# Nanobody variants against a DUF3124 domain-containing protein

The target is a DUF3124 domain-containing protein from Bacteroidota.

Target sequence: MRSFVLLLIFAVVSCTEHKDVNTLSTVNWDKRSVGFKIPDSLKAGKTYLSVYSQVYSQSEHTTHDLTATINMRNTSSTDTLYIIKAEYFNTVGKSIRNYAKKPIYIAPMESVAIVIDEHNKEGGTGGNFIFNWKISKLSSNPLFEGVFISTKGQQGLSFVTQGKVID

Starting nanobody: EVQLVESGGGVVQPGGSLRLSCAASGFSVSDWNMYWYRQAAGIERELIASIFIGGHKDYVDSVKGRFTISRDNSENTMYLQMNSLRAEDTGLYYCAAFDPDSEDPDDNYWGQGTLVTVSS

This is the structural model for those sequences.
Amino acid sequence: MRSFVLLLIFAVVSCTEHKDVNTLSTVNWDKRSVGFKIPDSLKAGKTYLSVYSQVYSQSEHTTHDLTATINMRNTSSTDTLYIIKAEYFNTVGKSIRNYAKKPIYIAPMESVAIVIDEHNKEGGTGGNFIFNWKISKLSSNPLFEGVFISTKGQQGLSFVTQGKVID
Amino acid sequence: EVQLVESGGGVVQPGGSLRLSCAASGFSVSDWNMYWYRQAAGIERELIASIFIGGHKDYVDSVKGRFTISRDNSENTMYLQMNSLRAEDTGLYYCAAFDPDSEDPDDNYWGQGTLVTVSS
């Protein structure tokens, strides 16, 4: 044997190759870090965003796993957006991680994404993000959005959430 | 060894122009965030212009439209073009560089500064 050994080899190669092809990161947090204290004179704001790692399906005992894309958008065409904190909380309000360990910048009209993989279930069915940000006083507020998809199974699922400024 | 050397300071009349240079060694100017600061007498050092790794530039309001930060990777040098200079622009100008791999987010490398005097 024969065909059985060849099938095992192909399965292992497929899994390994899948991981390697999807290693292109869109965010290098260290290269976005700033090396200065963000001025206290800037307008500070806080935005809440609903985040779903899972959604209930058919019953309270069954869920679908989601890939979550969290977009942080600078809506100004001229001014810099600074992200001071980007903290992710699970359904019971426990902090999972802060993605902005150091303050980062987002250039005018630029969008920066945080992707939470389908297999990452830490957030549960009622996850939360808090973003602390700073902008020039005359600049427009940033926009935060969640885009959630399931590619598992027979039918696609997608929906969006929008952040709410909560001061 | 990381080093930053500023040059191009001097005395200029109001409305005049100067171009400051910051020659860097020990890193590529395209790989680090780089900044210009100024310090007037009796005042804390003020960040006035930034150029980030991706090429995005930012300025404080008091210099927007008058100052332009730039860099030349082939000369490994950062520049500050200062136009329409005012008496309030008088001060010691420093370049600074931030290693994105630094464990201390506030720890910059600094030059020794170049003096700009705007007077009649």

All structures and effects described here are computed predictions, and none has been confirmed by experiment.

## Candidate 1: I53D/H56I

The CDR2 edits I53D/H56I (numbered sequentially along the chain) are expected to hurt. In the starting binder, Ile53 rests against target Lys31, while His56 hydrogen-bonds to target Thr80 and lies against target Tyr105, Ala107 and Pro108. Isoleucine cannot supply that hydrogen bond, and aspartate offers less nonpolar surface. Either could matter, but the candidate cannot be placed reliably on the target, so its contacts are unknown.

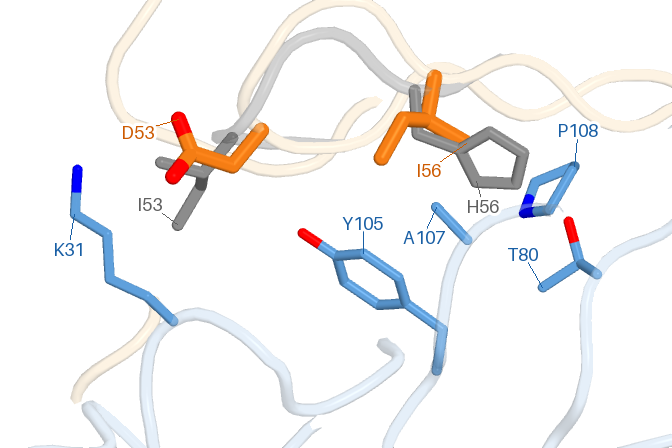
H56I and I53D near target Lys31, Thr80 and Tyr105, with old side chains gray, new ones orange and target residues blue. In every panel, a dashed line is a polar contact in that particular model; some don't hold up in repeat predictions, and the text doesn't count them.

## Candidate 2: I53V/D58I

I53V/D58I is predicted to be tolerated, with no real gain, so the starting design stays. The smaller Val53 still reaches target Lys31. Ile58 replaces the aspartate's hydrogen bonds to target Thr80 and Tyr82 with packing on the same pair. Both target residues combine a hydroxyl with nonpolar surface, which may let them accept either kind of partner.

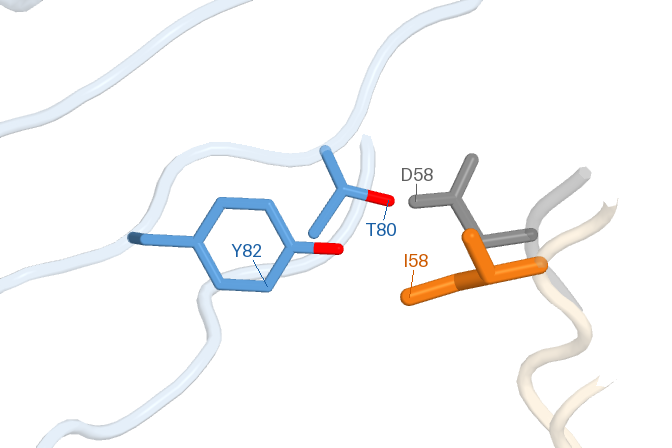
D58I beside target Thr80 and Tyr82.

## Candidate 3: F52L/P100W

The predicted effect of F52L/P100W is strongly negative. Binder Phe52 originally sits against target Phe36 and Tyr105, and the backbone of Pro100 in CDR3 hydrogen-bonds to target Lys102. The edited complex is too uncertain to interpret. Losing an aromatic ring and forcing in a bulky tryptophan are both plausible causes, and neither edit is kept.

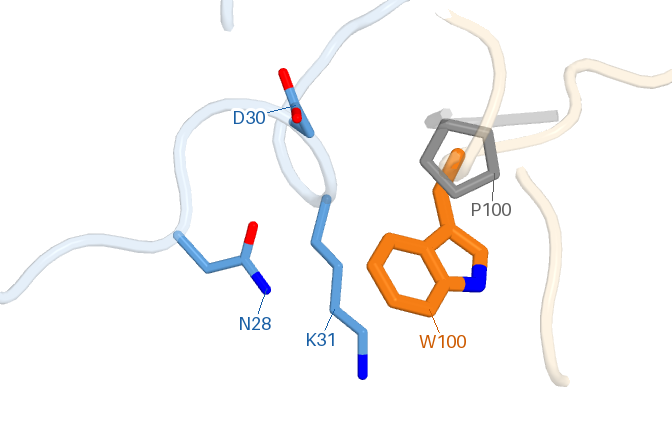
P100W with target Asn28, Asp30 and Lys31.

## Candidate 4: D101Y

On its own, D101Y is predicted to be highly advantageous, and it gives the best design so far. Asp101 in CDR3 holds a negative charge close to another, target Asp30. Tyrosine instead lays a neutral ring against that aspartate and hydrogen-bonds to target Asn28. The gain probably comes from relieving repulsion and adding contacts in one step.

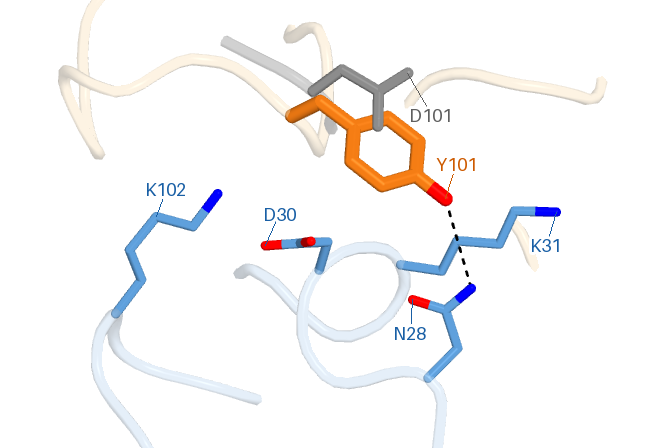
D101Y among target Asn28, Asp30, Lys31 and Lys102.

## Candidate 5: G54L/D58I/P100V

Adding G54L/D58I/P100V is expected to help, and all three edits join D101Y in the best design so far. Gly54 in CDR2 only grazes target Tyr105, whereas leucine reaches Lys31 and Arg32 on the target's helix. Val100 keeps the backbone bond to target Lys102 and adds packing against Asp30 and Lys31 on that helix. Ile58 again meets target Thr80 and Tyr82, while binder Lys64 loses a salt bridge to target Asp79.

Charged side chains have hydrocarbon stems, so covering the helix with nonpolar groups may explain the gain, though no single edit can take the credit.

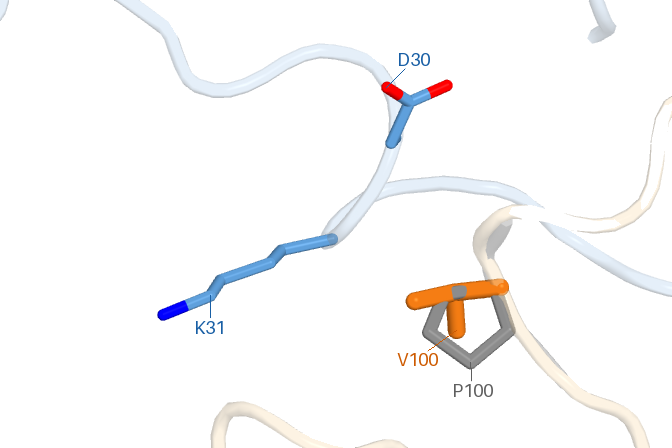
P100V next to target Asp30 and Lys31.

## Candidate 6: F52R/Y101K

F52R/Y101K is predicted to be severely damaging. Arg52 hydrogen-bonds to the backbone of target Ser33 and Val34 but gives up the phenylalanine's contact with target Phe36. Lys101 finds no lasting partner, although its charge might seem to suit target Asp30, where the tyrosine packed. The binder also shifts, and its Asn33 and Tyr35 lose their bonds to the target backbone. The new hydrogen bonds apparently cannot repay these losses.

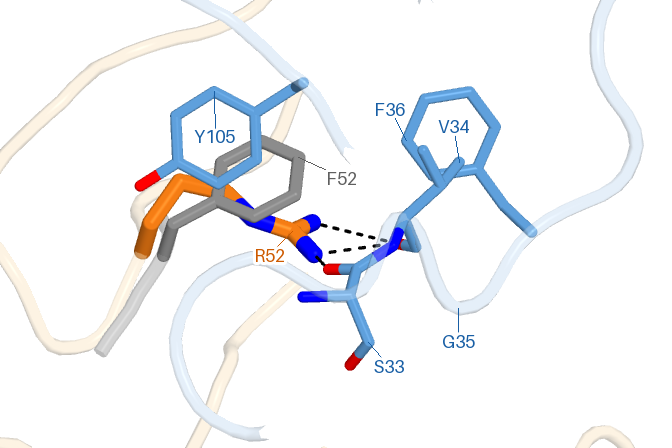
F52R with target Ser33 through Phe36 and Tyr105.

## Candidate 7: Y35M/I58N/S102E

For Y35M/I58N/S102E, the predicted effect is negative. Tyr35 in CDR1 bonds to the backbone of target Val34 and covers target Gly35 and Phe36, which methionine hardly reaches. Asn58 trades packing for hydrogen bonds with target Thr80 and Tyr82, and Glu102 in CDR3 retains the serine's backbone bond to target Lys102. The missing tyrosine looks the likeliest cause, though it is not tested alone.

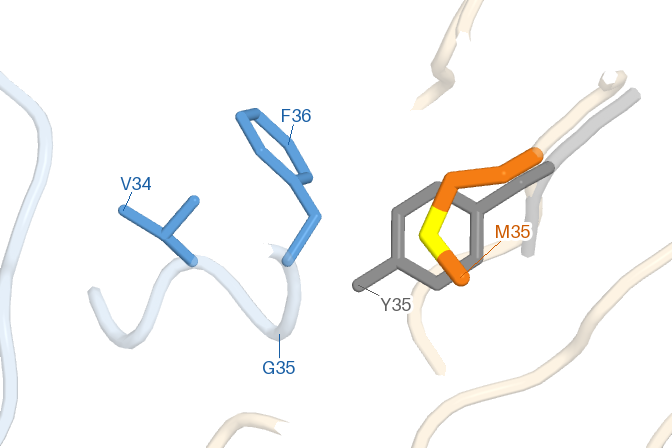
Y35M beside target Val34, Gly35 and Phe36.

## Candidate 8: Y35L/I58F

The pair Y35L/I58F is expected to hurt. Leu35 still touches target Phe36, but it loses target Gly35 and has no hydroxyl to bond with the backbone. Phe58 leaves target Thr80 and Tyr82 for Phe36. Extra nonpolar contact around that one ring seems a poor substitute for what the two old side chains provided.

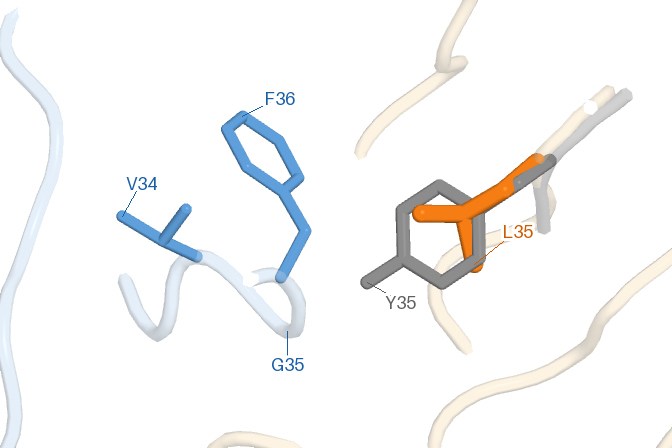
Y35L with target Val34, Gly35 and Phe36.

## Candidate 9: N33R

The predicted effect of N33R is roughly neutral, and the edit is not carried forward. Arginine at this CDR1 position preserves the asparagine's bond to the backbone of target Ser33, adds one to its side chain and touches target Val34. However, binder Tyr35 and Phe52 both lose contact with target Phe36. The gains and losses may simply cancel.

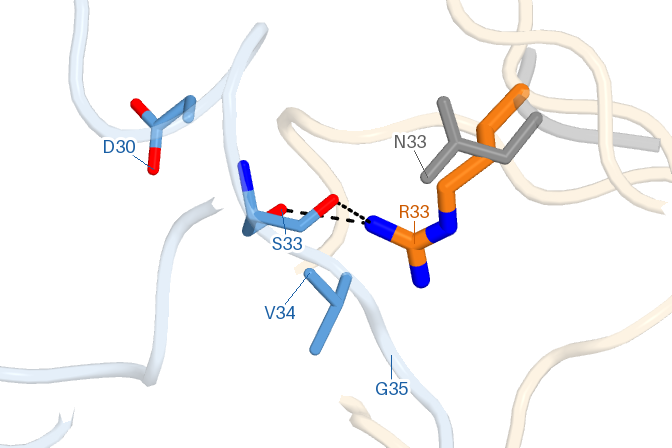
N33R near target Asp30, Ser33, Val34 and Gly35.

## Candidate 10: H56K/F98Q/Y101R

Together, H56K/F98Q/Y101R are expected to hurt badly. Lys56 stays against target Tyr105 and Ala107 but lacks the histidine's contacts with target Thr80 and Pro108. Arg101 only brushes target Asp30, where tyrosine packed. In CDR3, Gln98 keeps the phenylalanine's contact with target Gly35 and adds hydrogen bonds. Suspicion therefore falls on the two edits that exchange rings for flexible, positively charged chains.

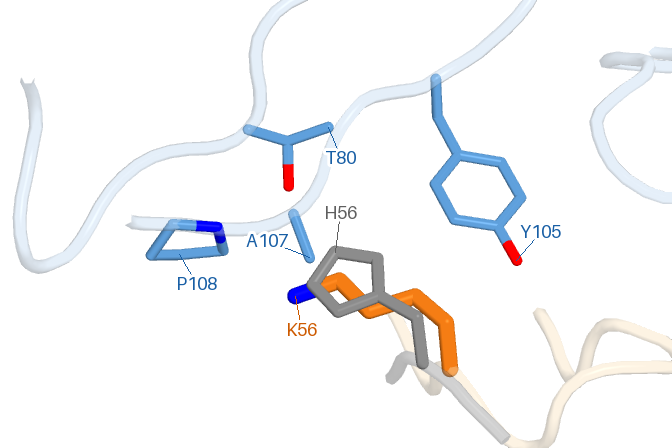
H56K among target Thr80, Tyr105, Ala107 and Pro108.

## Candidate 11: Y35N/I53D

Y35N/I53D is predicted to be damaging. Asp53 maintains the isoleucine's contact with target Lys31 and adds a salt bridge, although binder Leu54 slips off target Arg32. The short Asn35 loses the bond to the target backbone and scarcely meets target Gly35 and Phe36. As with methionine and leucine, the result suggests that position 35 needs tyrosine's combination of reach, ring and hydroxyl.

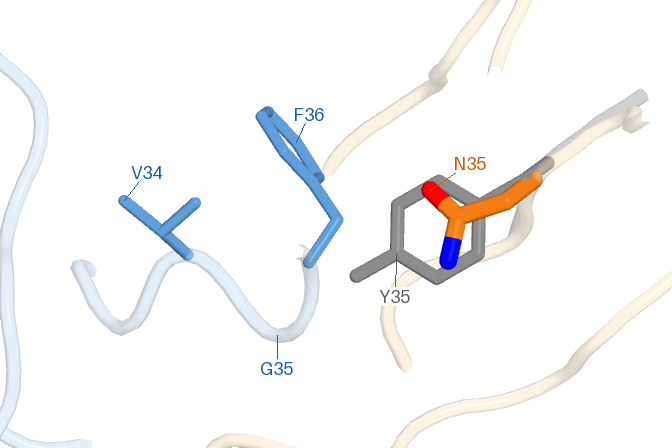
Y35N next to target Val34, Gly35 and Phe36.

## Candidate 12: L54Y/F98Q

L54Y/F98Q has a positive predicted effect, making this the best design so far. Tyr54 keeps the leucine's contact with target Lys31 but not Arg32. Gln98 packs against target Gly35 as phenylalanine did, and its amide also bonds to that residue's backbone and to target Ser33. Pairing these polar groups is a plausible source of the gain, though the two edits are not separated. The result also suggests that F98Q was not the problem in candidate 10.

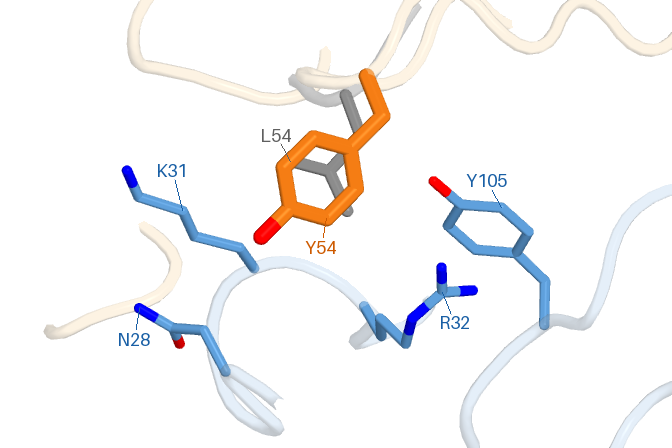
L54Y with target Asn28, Lys31, Arg32 and Tyr105.

## Candidate 13: I53Y/Y54Q/V100N

With I53Y/Y54Q/V100N, the predicted effect is sharply negative. Tyr53 reaches target Arg32 as well as Lys31, while Gln54 leaves Lys31 to hydrogen-bond with target Tyr105. Asn100 largely loses the valine's packing against target Asp30 and Lys31, and neighboring binder Tyr101 disengages from target Asn28 and Asp30. Loosening this stretch of CDR3 may outweigh the new contacts.

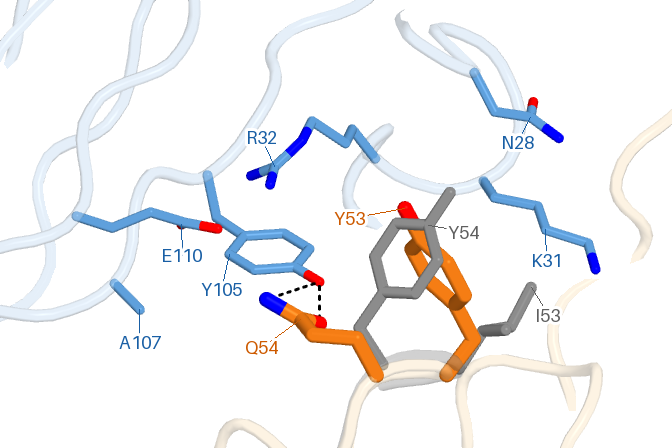
Y54Q and I53Y near target Lys31, Arg32 and Tyr105.

## Candidate 14: F52H/S102D

F52H/S102D is expected to hurt a great deal. Binder Phe52 spans target Val34, Phe36 and Tyr105, but the smaller, more polar histidine retains only Tyr105. Binder His56, Ile58 and Gln98 each lose a contact too. Position 102 has only marginal contact with target Lys102 either way, so F52H is the likelier cause, although the added charge could contribute.

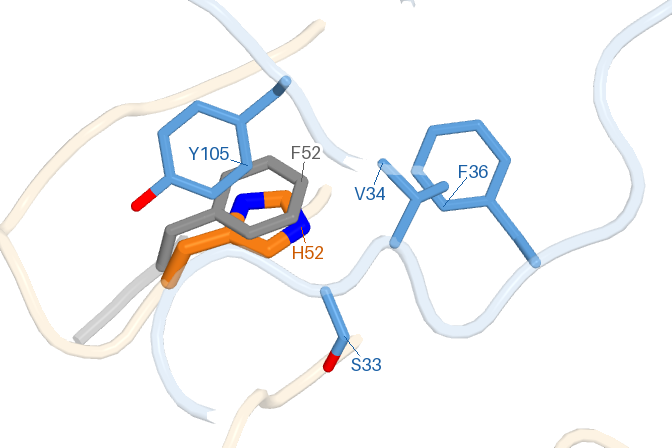
F52H beside target Ser33, Val34, Phe36 and Tyr105.

## Candidate 15: V100K

The single edit V100K is predicted to be very damaging. Valine nestles against target Asp30 and Lys31, whereas lysine settles on nothing, and binder Tyr101 again loses target Asn28 and Asp30. This echoes candidate 13 and suggests that a compact nonpolar residue here both packs against the helix and helps position the tyrosine.

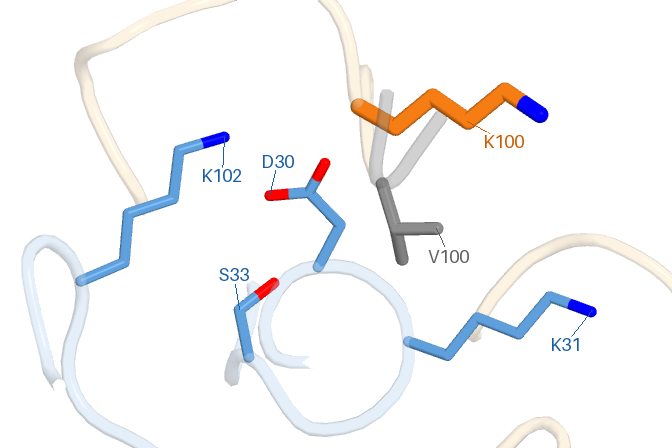
V100K among target Asp30, Lys31, Ser33 and Lys102.

## What this target wants from a binder

The best design overall is candidate 12, which carries G54Y/D58I/F98Q/P100V/D101Y. It is predicted to be far better than the start, with a confidently modelled interface.

Final sequence: EVQLVESGGGVVQPGGSLRLSCAASGFSVSDWNMYWYRQAAGIERELIASIFIYGHKIYVDSVKGRFTISRDNSENTMYLQMNSLRAEDTGLYYCAAQDVYSEDPDDNYWGQGTLVTVSS

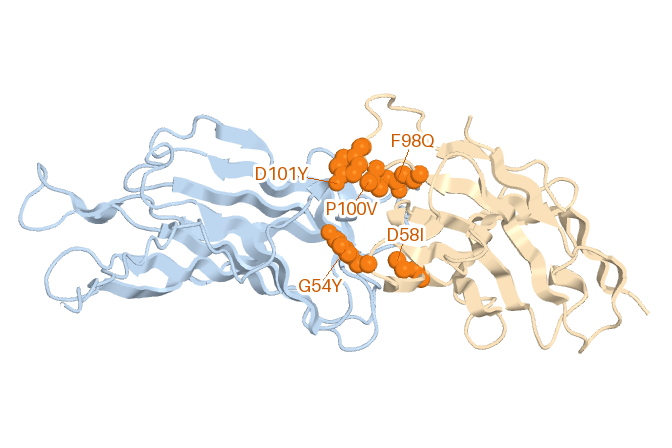
The final complex, with the target pale blue, the binder pale orange and side chains that differ from the start as orange spheres.

Around the target's helix, the predictions favor uncharged side chains that pack. The clearest evidence, from single edits, supports binder Tyr101 against target Asn28 and Asp30, with compact Val100 beside it. Binder Ile53 and Tyr54 add cover on target Lys31.

Along target Ser33 to Phe36, they favor rings combined with hydrogen bonds to the backbone. Binder Tyr35, Phe52 and framework Leu47 gather around Phe36, while binder Asn33, Tyr35, Gln98 and Asn108 supply the bonds. Binder His56 bridges target Thr80 and Tyr105, and position 58 appears to accept either aspartate or isoleucine.

The predictions argue against aspartate at binder position 101 and lysine at 100. Less directly, because the edits came in groups, they also disfavor lysine or arginine at 101 and the loss of Tyr35, Phe52 or His56. Even where this target is charged, a well-fitted neutral side chain is generally expected to serve better than an opposite charge.